Interviewer: The target is a DUF4871 domain-containing protein from Bacillales. What is the site like?

Designer: It is a surface of strands and loops, which an 87-residue minibinder meets mainly with its own strands. All structures and binding outcomes here come from prediction, not measurement.

Interviewer: The target sequence is: MRNFIGFMLLVLILAGCSNEATTISKGWSVTPTIDLKINNEKGEELSDKWIGETGRLAISNNPFIEGKAQKYMWLLWGNQNDLVGKSFKVIATSEKGEEKTVLSDRTLGGSNWGAQASLPSMITLPTLGLWKLDAFVENKLHGTIIVKVGL

The starting binder, our first template, is: MKAKEGLELYFKKKQKNPKITVDFIEFGNKLEVVLVIGKKQASLLLDADGYVANSSIDSPNDEEKKEFKEAMKEIKKKYKKLIKKYR

Structure prediction before any mutation:
Amino acid sequence: MRNFIGFMLLVLILAGCSNEATTISKGWSVTPTIDLKINNEKGEELSDKWIGETGRLAISNNPFIEGKAQKYMWLLWGNQNDLVGKSFKVIATSEKGEEKTVLSDRTLGGSNWGAQASLPSMITLPTLGLWKLDAFVENKLHGTIIVKVGL
Amino acid sequence: MKAKEGLELYFKKKQKNPKITVDFIEFGNKLEVVLVIGKKQASLLLDADGYVANSSIDSPNDEEKKEFKEAMKEIKKKYKKLIKKYR
């Protein structure tokens, strides 16, 4: 019966999936969202979700779609004199070890959403799965964000 | 958001200053407008009613400051008009 063979294969698949899933869970996890707030010109408070860590690095909460260029805002916290006007680079590494420089030769702009520096970007990630985005300021690692690329 | 789409189309057809690139990033019911001249950037965040929640201009010279402010004024004005049209 297919059900008996399927059950035994399911058990083996669960063991294999456990190893594969454990590897994915242990090695890489998607960076959680944070809530950031800002007041409009009338004094009304606005909020929205960002992917990252307040006080370090965040990226706008837009989906990453395989092979599709989309727009993302970067937010960087730190000493403004060490950030604004400095070079910014992002190197993306997939869980499988694929590496792509997705931003280079860019200069950080001024404050936004409570962060001391910011930069708009257009980013394409070529393959499905988890990607680590390492953000460098003047070639020094500032922070890392892990995202999931889907269909 | 039809208002954002209308704004993008408006600037595609009617952009008066070719030195400025303008990009629009949607955050729920809010609109981030990013303007770039050379290596300098500016941002304008507009809420759902078209009010300014943030604006910043990266270390502009006097001409860049004027150009960014003129573009921001036009964008805010047009966006408020489009919000009214499509509400």

What does Glu32→Arg do in the binder's second strand?

Designer: Predicted affinity falls sharply. Glu32 lies against target Met73 and hydrogen-bonds to target Asn112, whereas the mutant has no reliable pose. A longer, positive side chain probably fits poorly here.

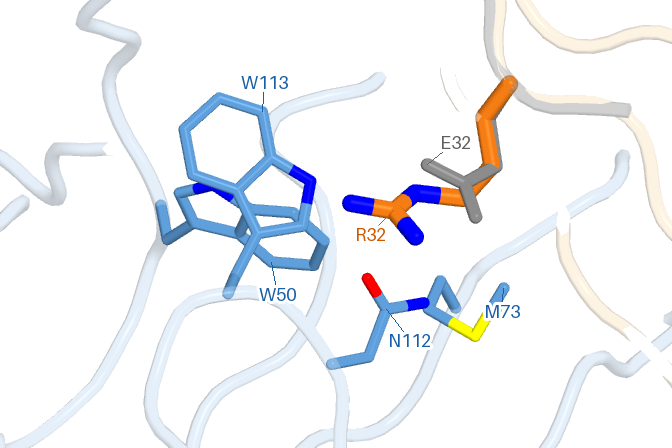
Glu32→Arg overlaid on the template's pose near target Met73 and Asn112, with the old side chain gray, the new orange and target residues blue. These views use one predicted model apiece and draw its polar contacts as dashes; a bond that most other predictions lack is treated as absent in the text.

Interviewer: And Ser56→Ala, in the fourth strand?

Designer: It is strongly disfavored by the calculation. Serine hydrogen-bonds to the backbone of target Ser111, while alanine only grazes target Ser118. Losing the hydroxyl may loosen this strand's hold.

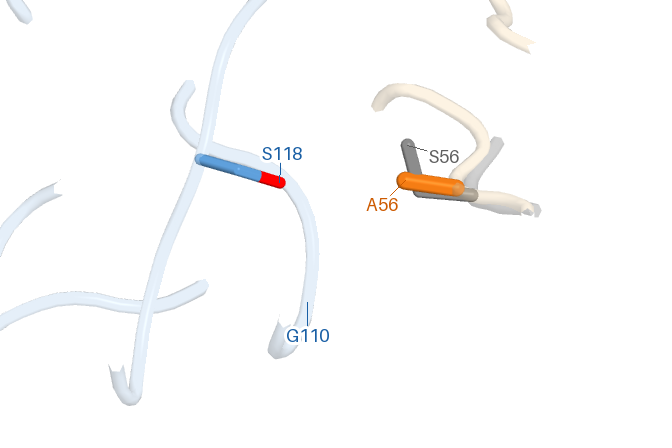
Ser56→Ala in the mutant's pose, near target Gly110 and Ser118.

Interviewer: What about Tyr51→Lys, in a loop?

Designer: That mutant ranks lower. The ring rests against target Glu41 and Lys42, but lysine finds no lasting partner. Binder Lys30 also loses contact with target Leu46, Ser47 and Trp113, suggesting a wider shift.

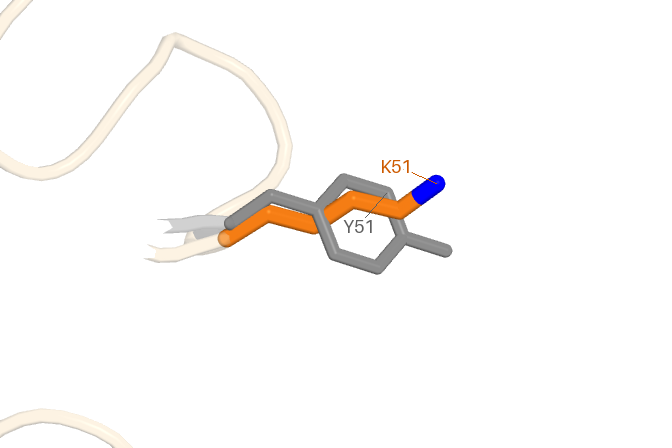
Tyr51→Lys in the mutant's pose, with no target residue close enough to draw.

Interviewer: Asp47→Val with Asp58→Met?

Designer: Together they are expected to reduce affinity greatly. Loop residue Asp47 hydrogen-bonds to target Asn40, and Asp58, in the fourth strand, touches target Gly109. Their hydrophobic replacements merely brush target Leu46 and Gly110, respectively. Either substitution could be responsible.

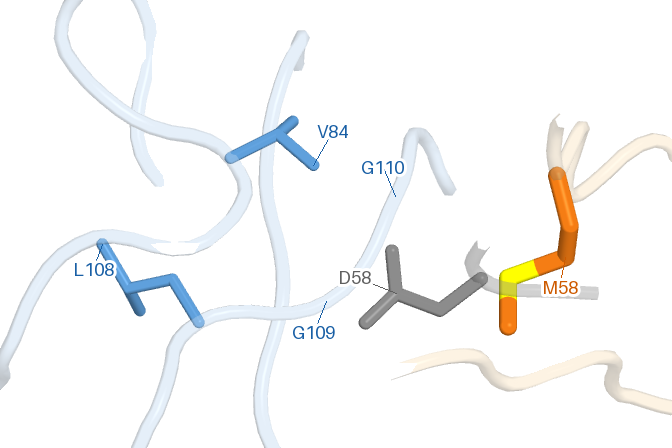
Asp58→Met near target Gly109 and Gly110.

Interviewer: Val34→Ser with Asp58→Asn?

Designer: The pair is predicted to be advantageous and becomes the template. Ser34, in the second strand, keeps valine's contact with target Pro120, while Asn58 trades target Gly109 for Val84. Binder Gln41 gains hydrogen bonds to the backbone of target Thr107 and Leu108. Removing a charge may help, but neither substitution is isolated.

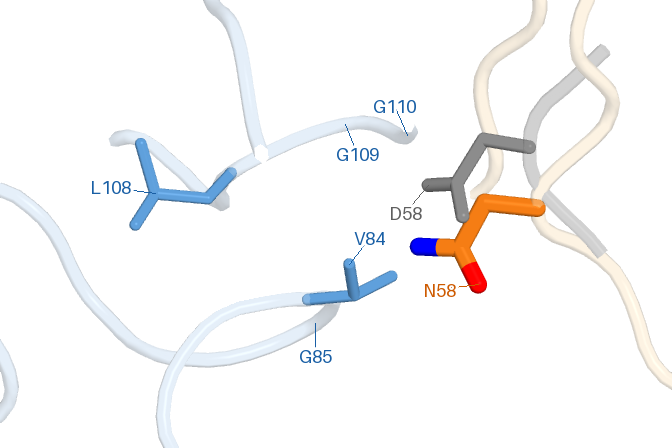
Asp58→Asn near target Val84 and Gly109.

Interviewer: Ile83→Leu, in the second helix?

Designer: Predicted affinity is essentially unchanged, so the template stays. Neither side chain has a persistent contact with the target.

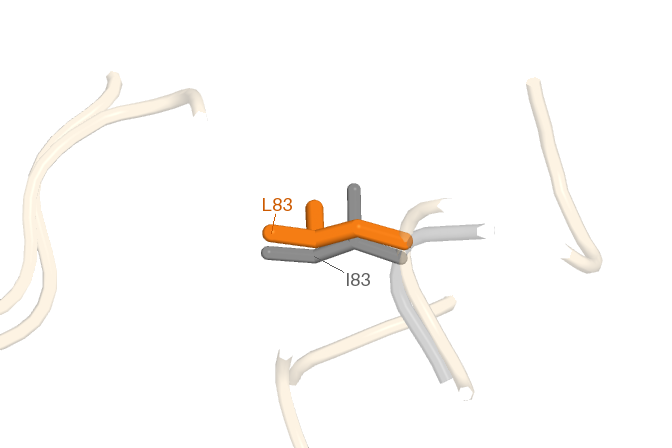
Ile83→Leu, with no target residue close enough to draw.

Interviewer: Phe27→Ile, in the first strand?

Designer: This is expected to enhance affinity, and it is carried forward. Phenylalanine touches target Trp50, Ser60 and Trp113. Isoleucine keeps Trp50 and meets target Asp48 and Met73 instead of the others. A compact, branched hydrophobic group seems to fit this patch better.

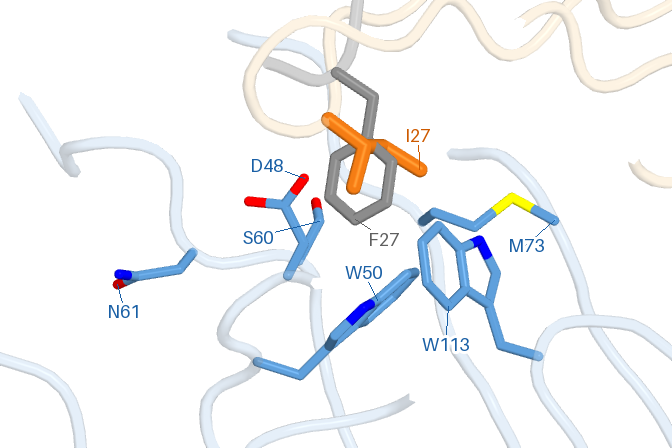
Phe27→Ile among target Asp48, Trp50, Met73 and Trp113.

Interviewer: Ile25→Met with Gln41→Phe?

Designer: The combination is predicted to be tolerated, with no clear gain, and is not kept. Met25, in the first strand, adds target Tyr72 and Met73 to isoleucine's contacts with Lys71 and Pro120. Phe41, in the third strand, touches target Gly109 and Pro120 but gives up glutamine's hydrogen bonds. A gain and a loss may cancel.

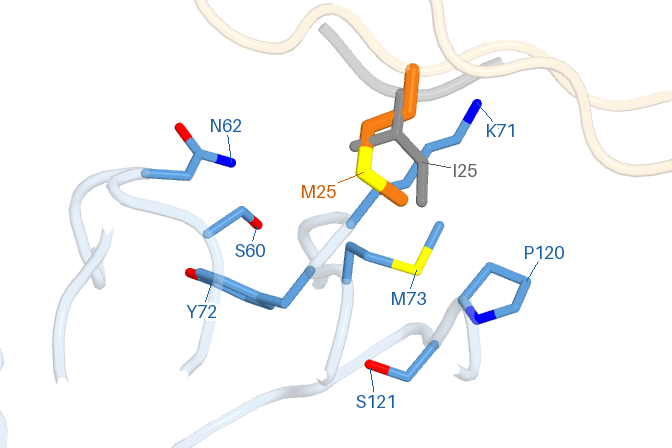
Ile25→Met beside target Lys71, Tyr72, Met73 and Pro120.

Interviewer: And Ile25→Met with Asn58→Thr?

Designer: This mutant ranks higher and becomes the template. Methionine makes the same broader contacts, plausibly because it is long and flexible. Thr58 keeps the hydrogen bond that Asn58 by now makes to target Gly110's backbone, though not its contact with Gly109. The credit belongs to the pair.

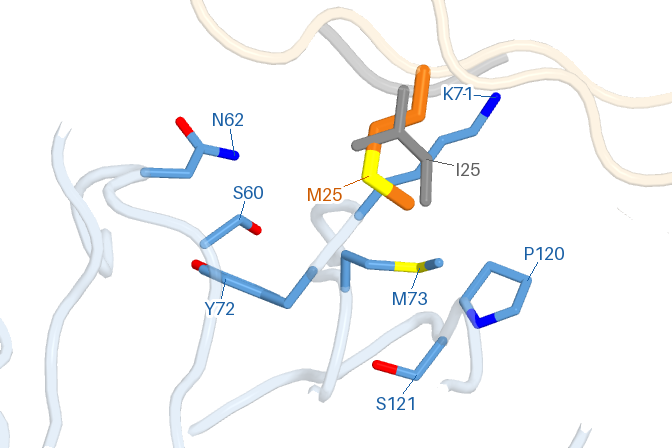
Ile25→Met with target Lys71, Tyr72, Met73 and Pro120 around it.

Interviewer: Val52→Gln, in the loop?

Designer: It ranks about level, leaving the template as it is. Position 52 hydrogen-bonds to target Glu41 through its backbone, which glutamine does equally well.

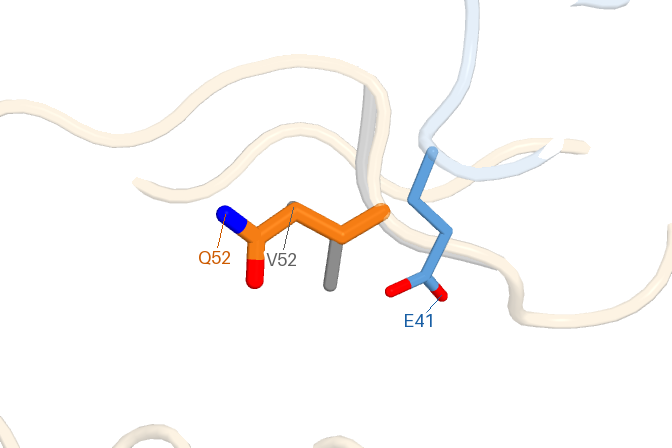
Val52→Gln beside target Glu41.

Interviewer: Tyr51→Phe?

Designer: Predicted affinity drops steeply. Tyrosine lies along target Asn40, Glu41 and Lys42, while phenylalanine retains only Glu41. Binder Asp47 also loses its hydrogen bond to target Asn40. The hydroxyl may help position the loop, although it shows no hydrogen bond to the target.

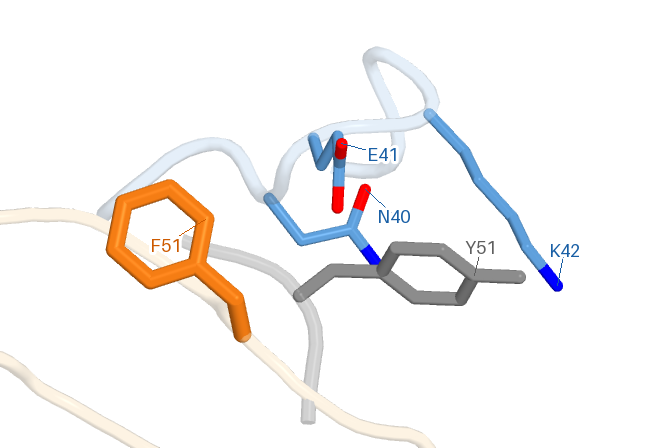
Tyr51→Phe near target Asn40, Glu41 and Lys42.

Interviewer: Gln41→Glu with Leu45→Met, both in the third strand?

Designer: They are predicted to be very damaging. Met45 keeps leucine's contacts with target Ile38 and Trp113, but the binder's new glutamate loses the hydrogen bond to target Thr107's backbone. Glutamate lacks glutamine's hydrogen-bond donor, which could explain this, though methionine may contribute.

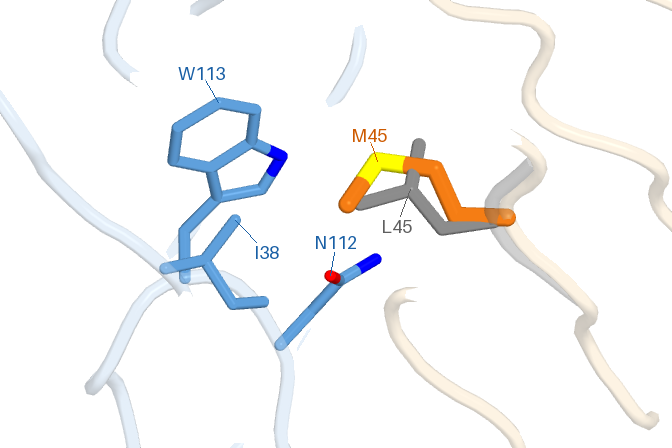
Leu45→Met near target Ile38 and Trp113.

Interviewer: Ser34→Thr with Gln41→Tyr?

Designer: The calculation disfavors them. Thr34 sits closer against target Pro120 than serine, and Tyr41 touches target Gly109 and Pro120, but the bond to target Thr107 disappears. The extra packing apparently fails to compensate.

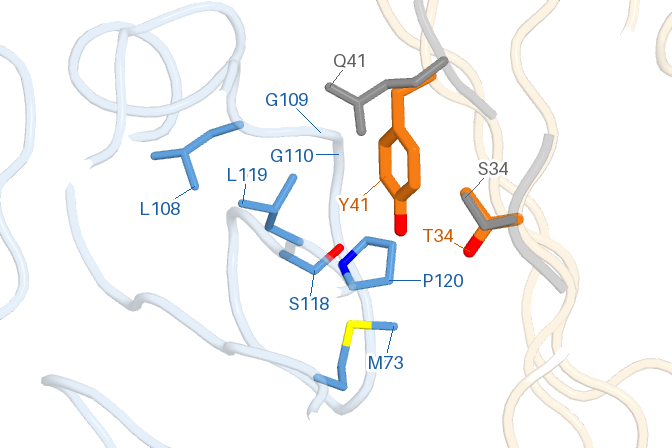
Ser34→Thr and Gln41→Tyr near target Gly109 and Pro120.

Interviewer: Asn54→Gln, in the fourth strand?

Designer: It is expected to reduce affinity. Both amides touch target Ile38 and bond to Ser111's backbone. Glutamine swaps the hydrogen bond to target Asn112 for others to Ser111 and Trp113, and binder Ser56 loses contact with target Gly110. The extra length may displace the strand.

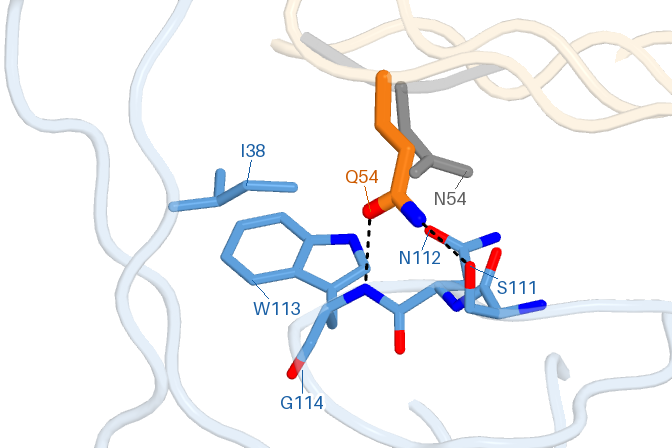
Asn54→Gln near target Ile38, Ser111, Asn112 and Trp113.

Interviewer: Val52→Asn?

Designer: The calculation is indifferent, so valine stays. All the contacts with target Glu41 persist, again suggesting that the backbone does the work.

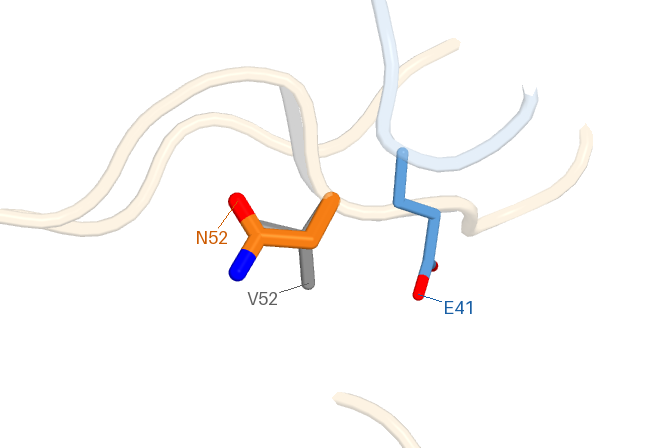
Val52→Asn beside target Glu41.

Interviewer: Leu45→Lys with Lys76→Tyr?

Designer: This mutant ranks far lower. Lys45 still touches target Ile38 and Trp113 and bonds to Asn112, but binder Asn54 loses its own bond there. Tyr76, in the second helix, forfeits lysine's salt bridge with target Glu41. A charge beside hydrophobic residues, the missing bridge, or both could be at fault.

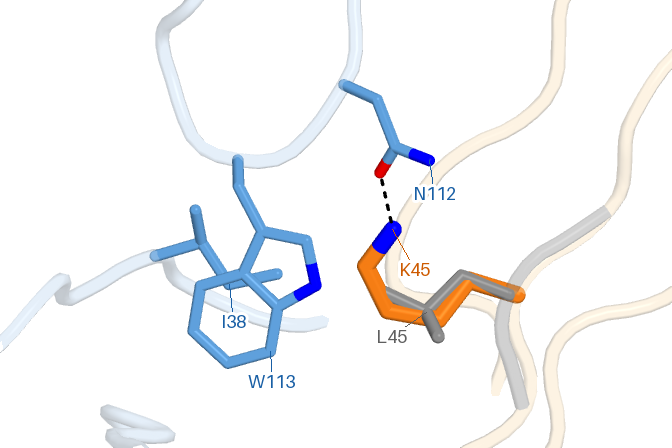
Leu45→Lys near target Ile38, Asn112 and Trp113.

Interviewer: Ala53→Pro, in the fourth strand?

Designer: It is heavily disfavored by the calculation. Proline adds target Ile38 and Leu46 to alanine's contact with Asn40, yet a hydrogen bond from binder Val52's backbone to target Glu41 is lost. The rigid ring probably distorts the backbone.

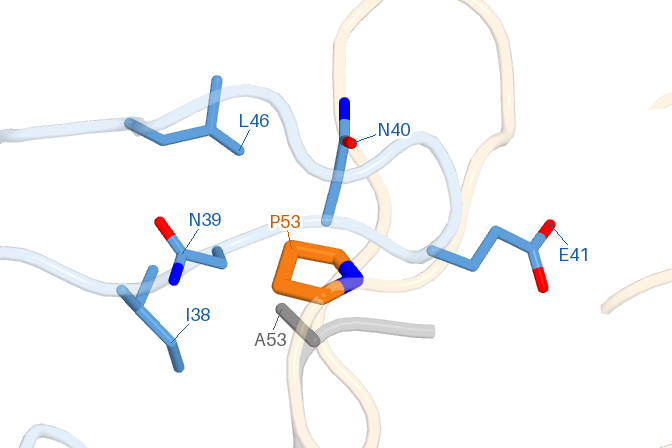
Ala53→Pro near target Ile38, Asn40, Glu41 and Leu46.

Interviewer: Asp47→Tyr?

Designer: Predicted affinity falls a long way, and no dependable pose emerges. Despite the like charge of nearby target Glu44, aspartate seems useful for its bond to target Asn40. A bulky ring may also crowd target Leu46.

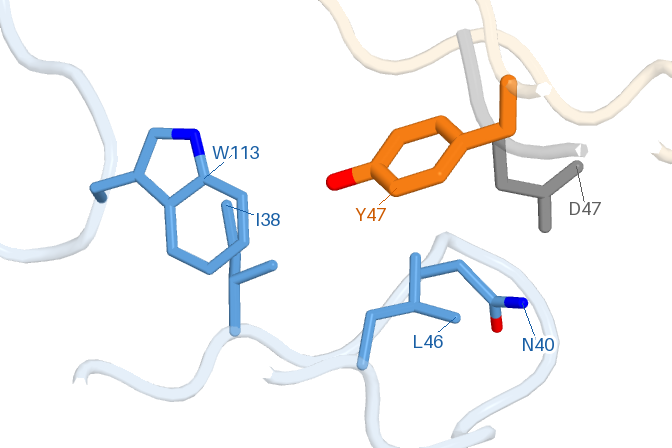
Asp47→Tyr near target Asn40 and Leu46.

Interviewer: Which design ranks best overall?

Designer: The template carrying Ile25→Met, Phe27→Ile, Val34→Ser and Asp58→Thr. It ranks far above the start, with a confidently predicted interface.

Its sequence is: MKAKEGLELYFKKKQKNPKITVDFMEIGNKLEVSLVIGKKQASLLLDADGYVANSSITSPNDEEKKEFKEAMKEIKKKYKKLIKKYR

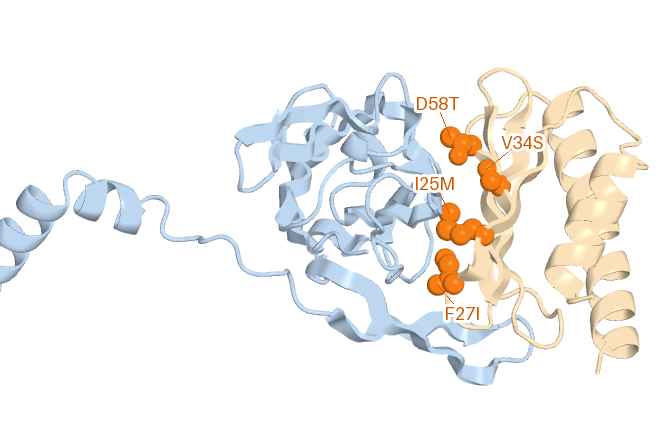
The final complex, with the target pale blue, the binder pale orange and side chains that differ from the start as orange spheres.

Interviewer: What does this target want from a binder?

Designer: The predictions favor nonring hydrophobic side chains at binder positions 25 and 27, with methionine spanning target Lys71 to Met73 and isoleucine against target Trp50. Leu45 covers target Ile38 and Trp113. Along the target loop from Gly110 to Asn112, they favor Glu32 and the short polar residues Asn54, Ser56 and Thr58, with Gln41 bonding to target Thr107 nearby. Around target Asn40 and Glu41, they favor Asp47, Tyr51 and an undistorted backbone at 52 and 53. Binder Asp23, Lys30 and Lys76 supply modelled salt bridges to target Lys71, Asp48 and Glu41. The support for Met25, Ser34, Gln41, Leu45, Thr58 and Lys76 comes only from paired substitutions, and Asp23 and Lys30 are never varied.

Positions 52 and 83 appear forgiving. The predictions argue against arginine at 32, bulk at 47, proline at 53, a longer amide at 54, and removing the hydroxyl at 51 or 56.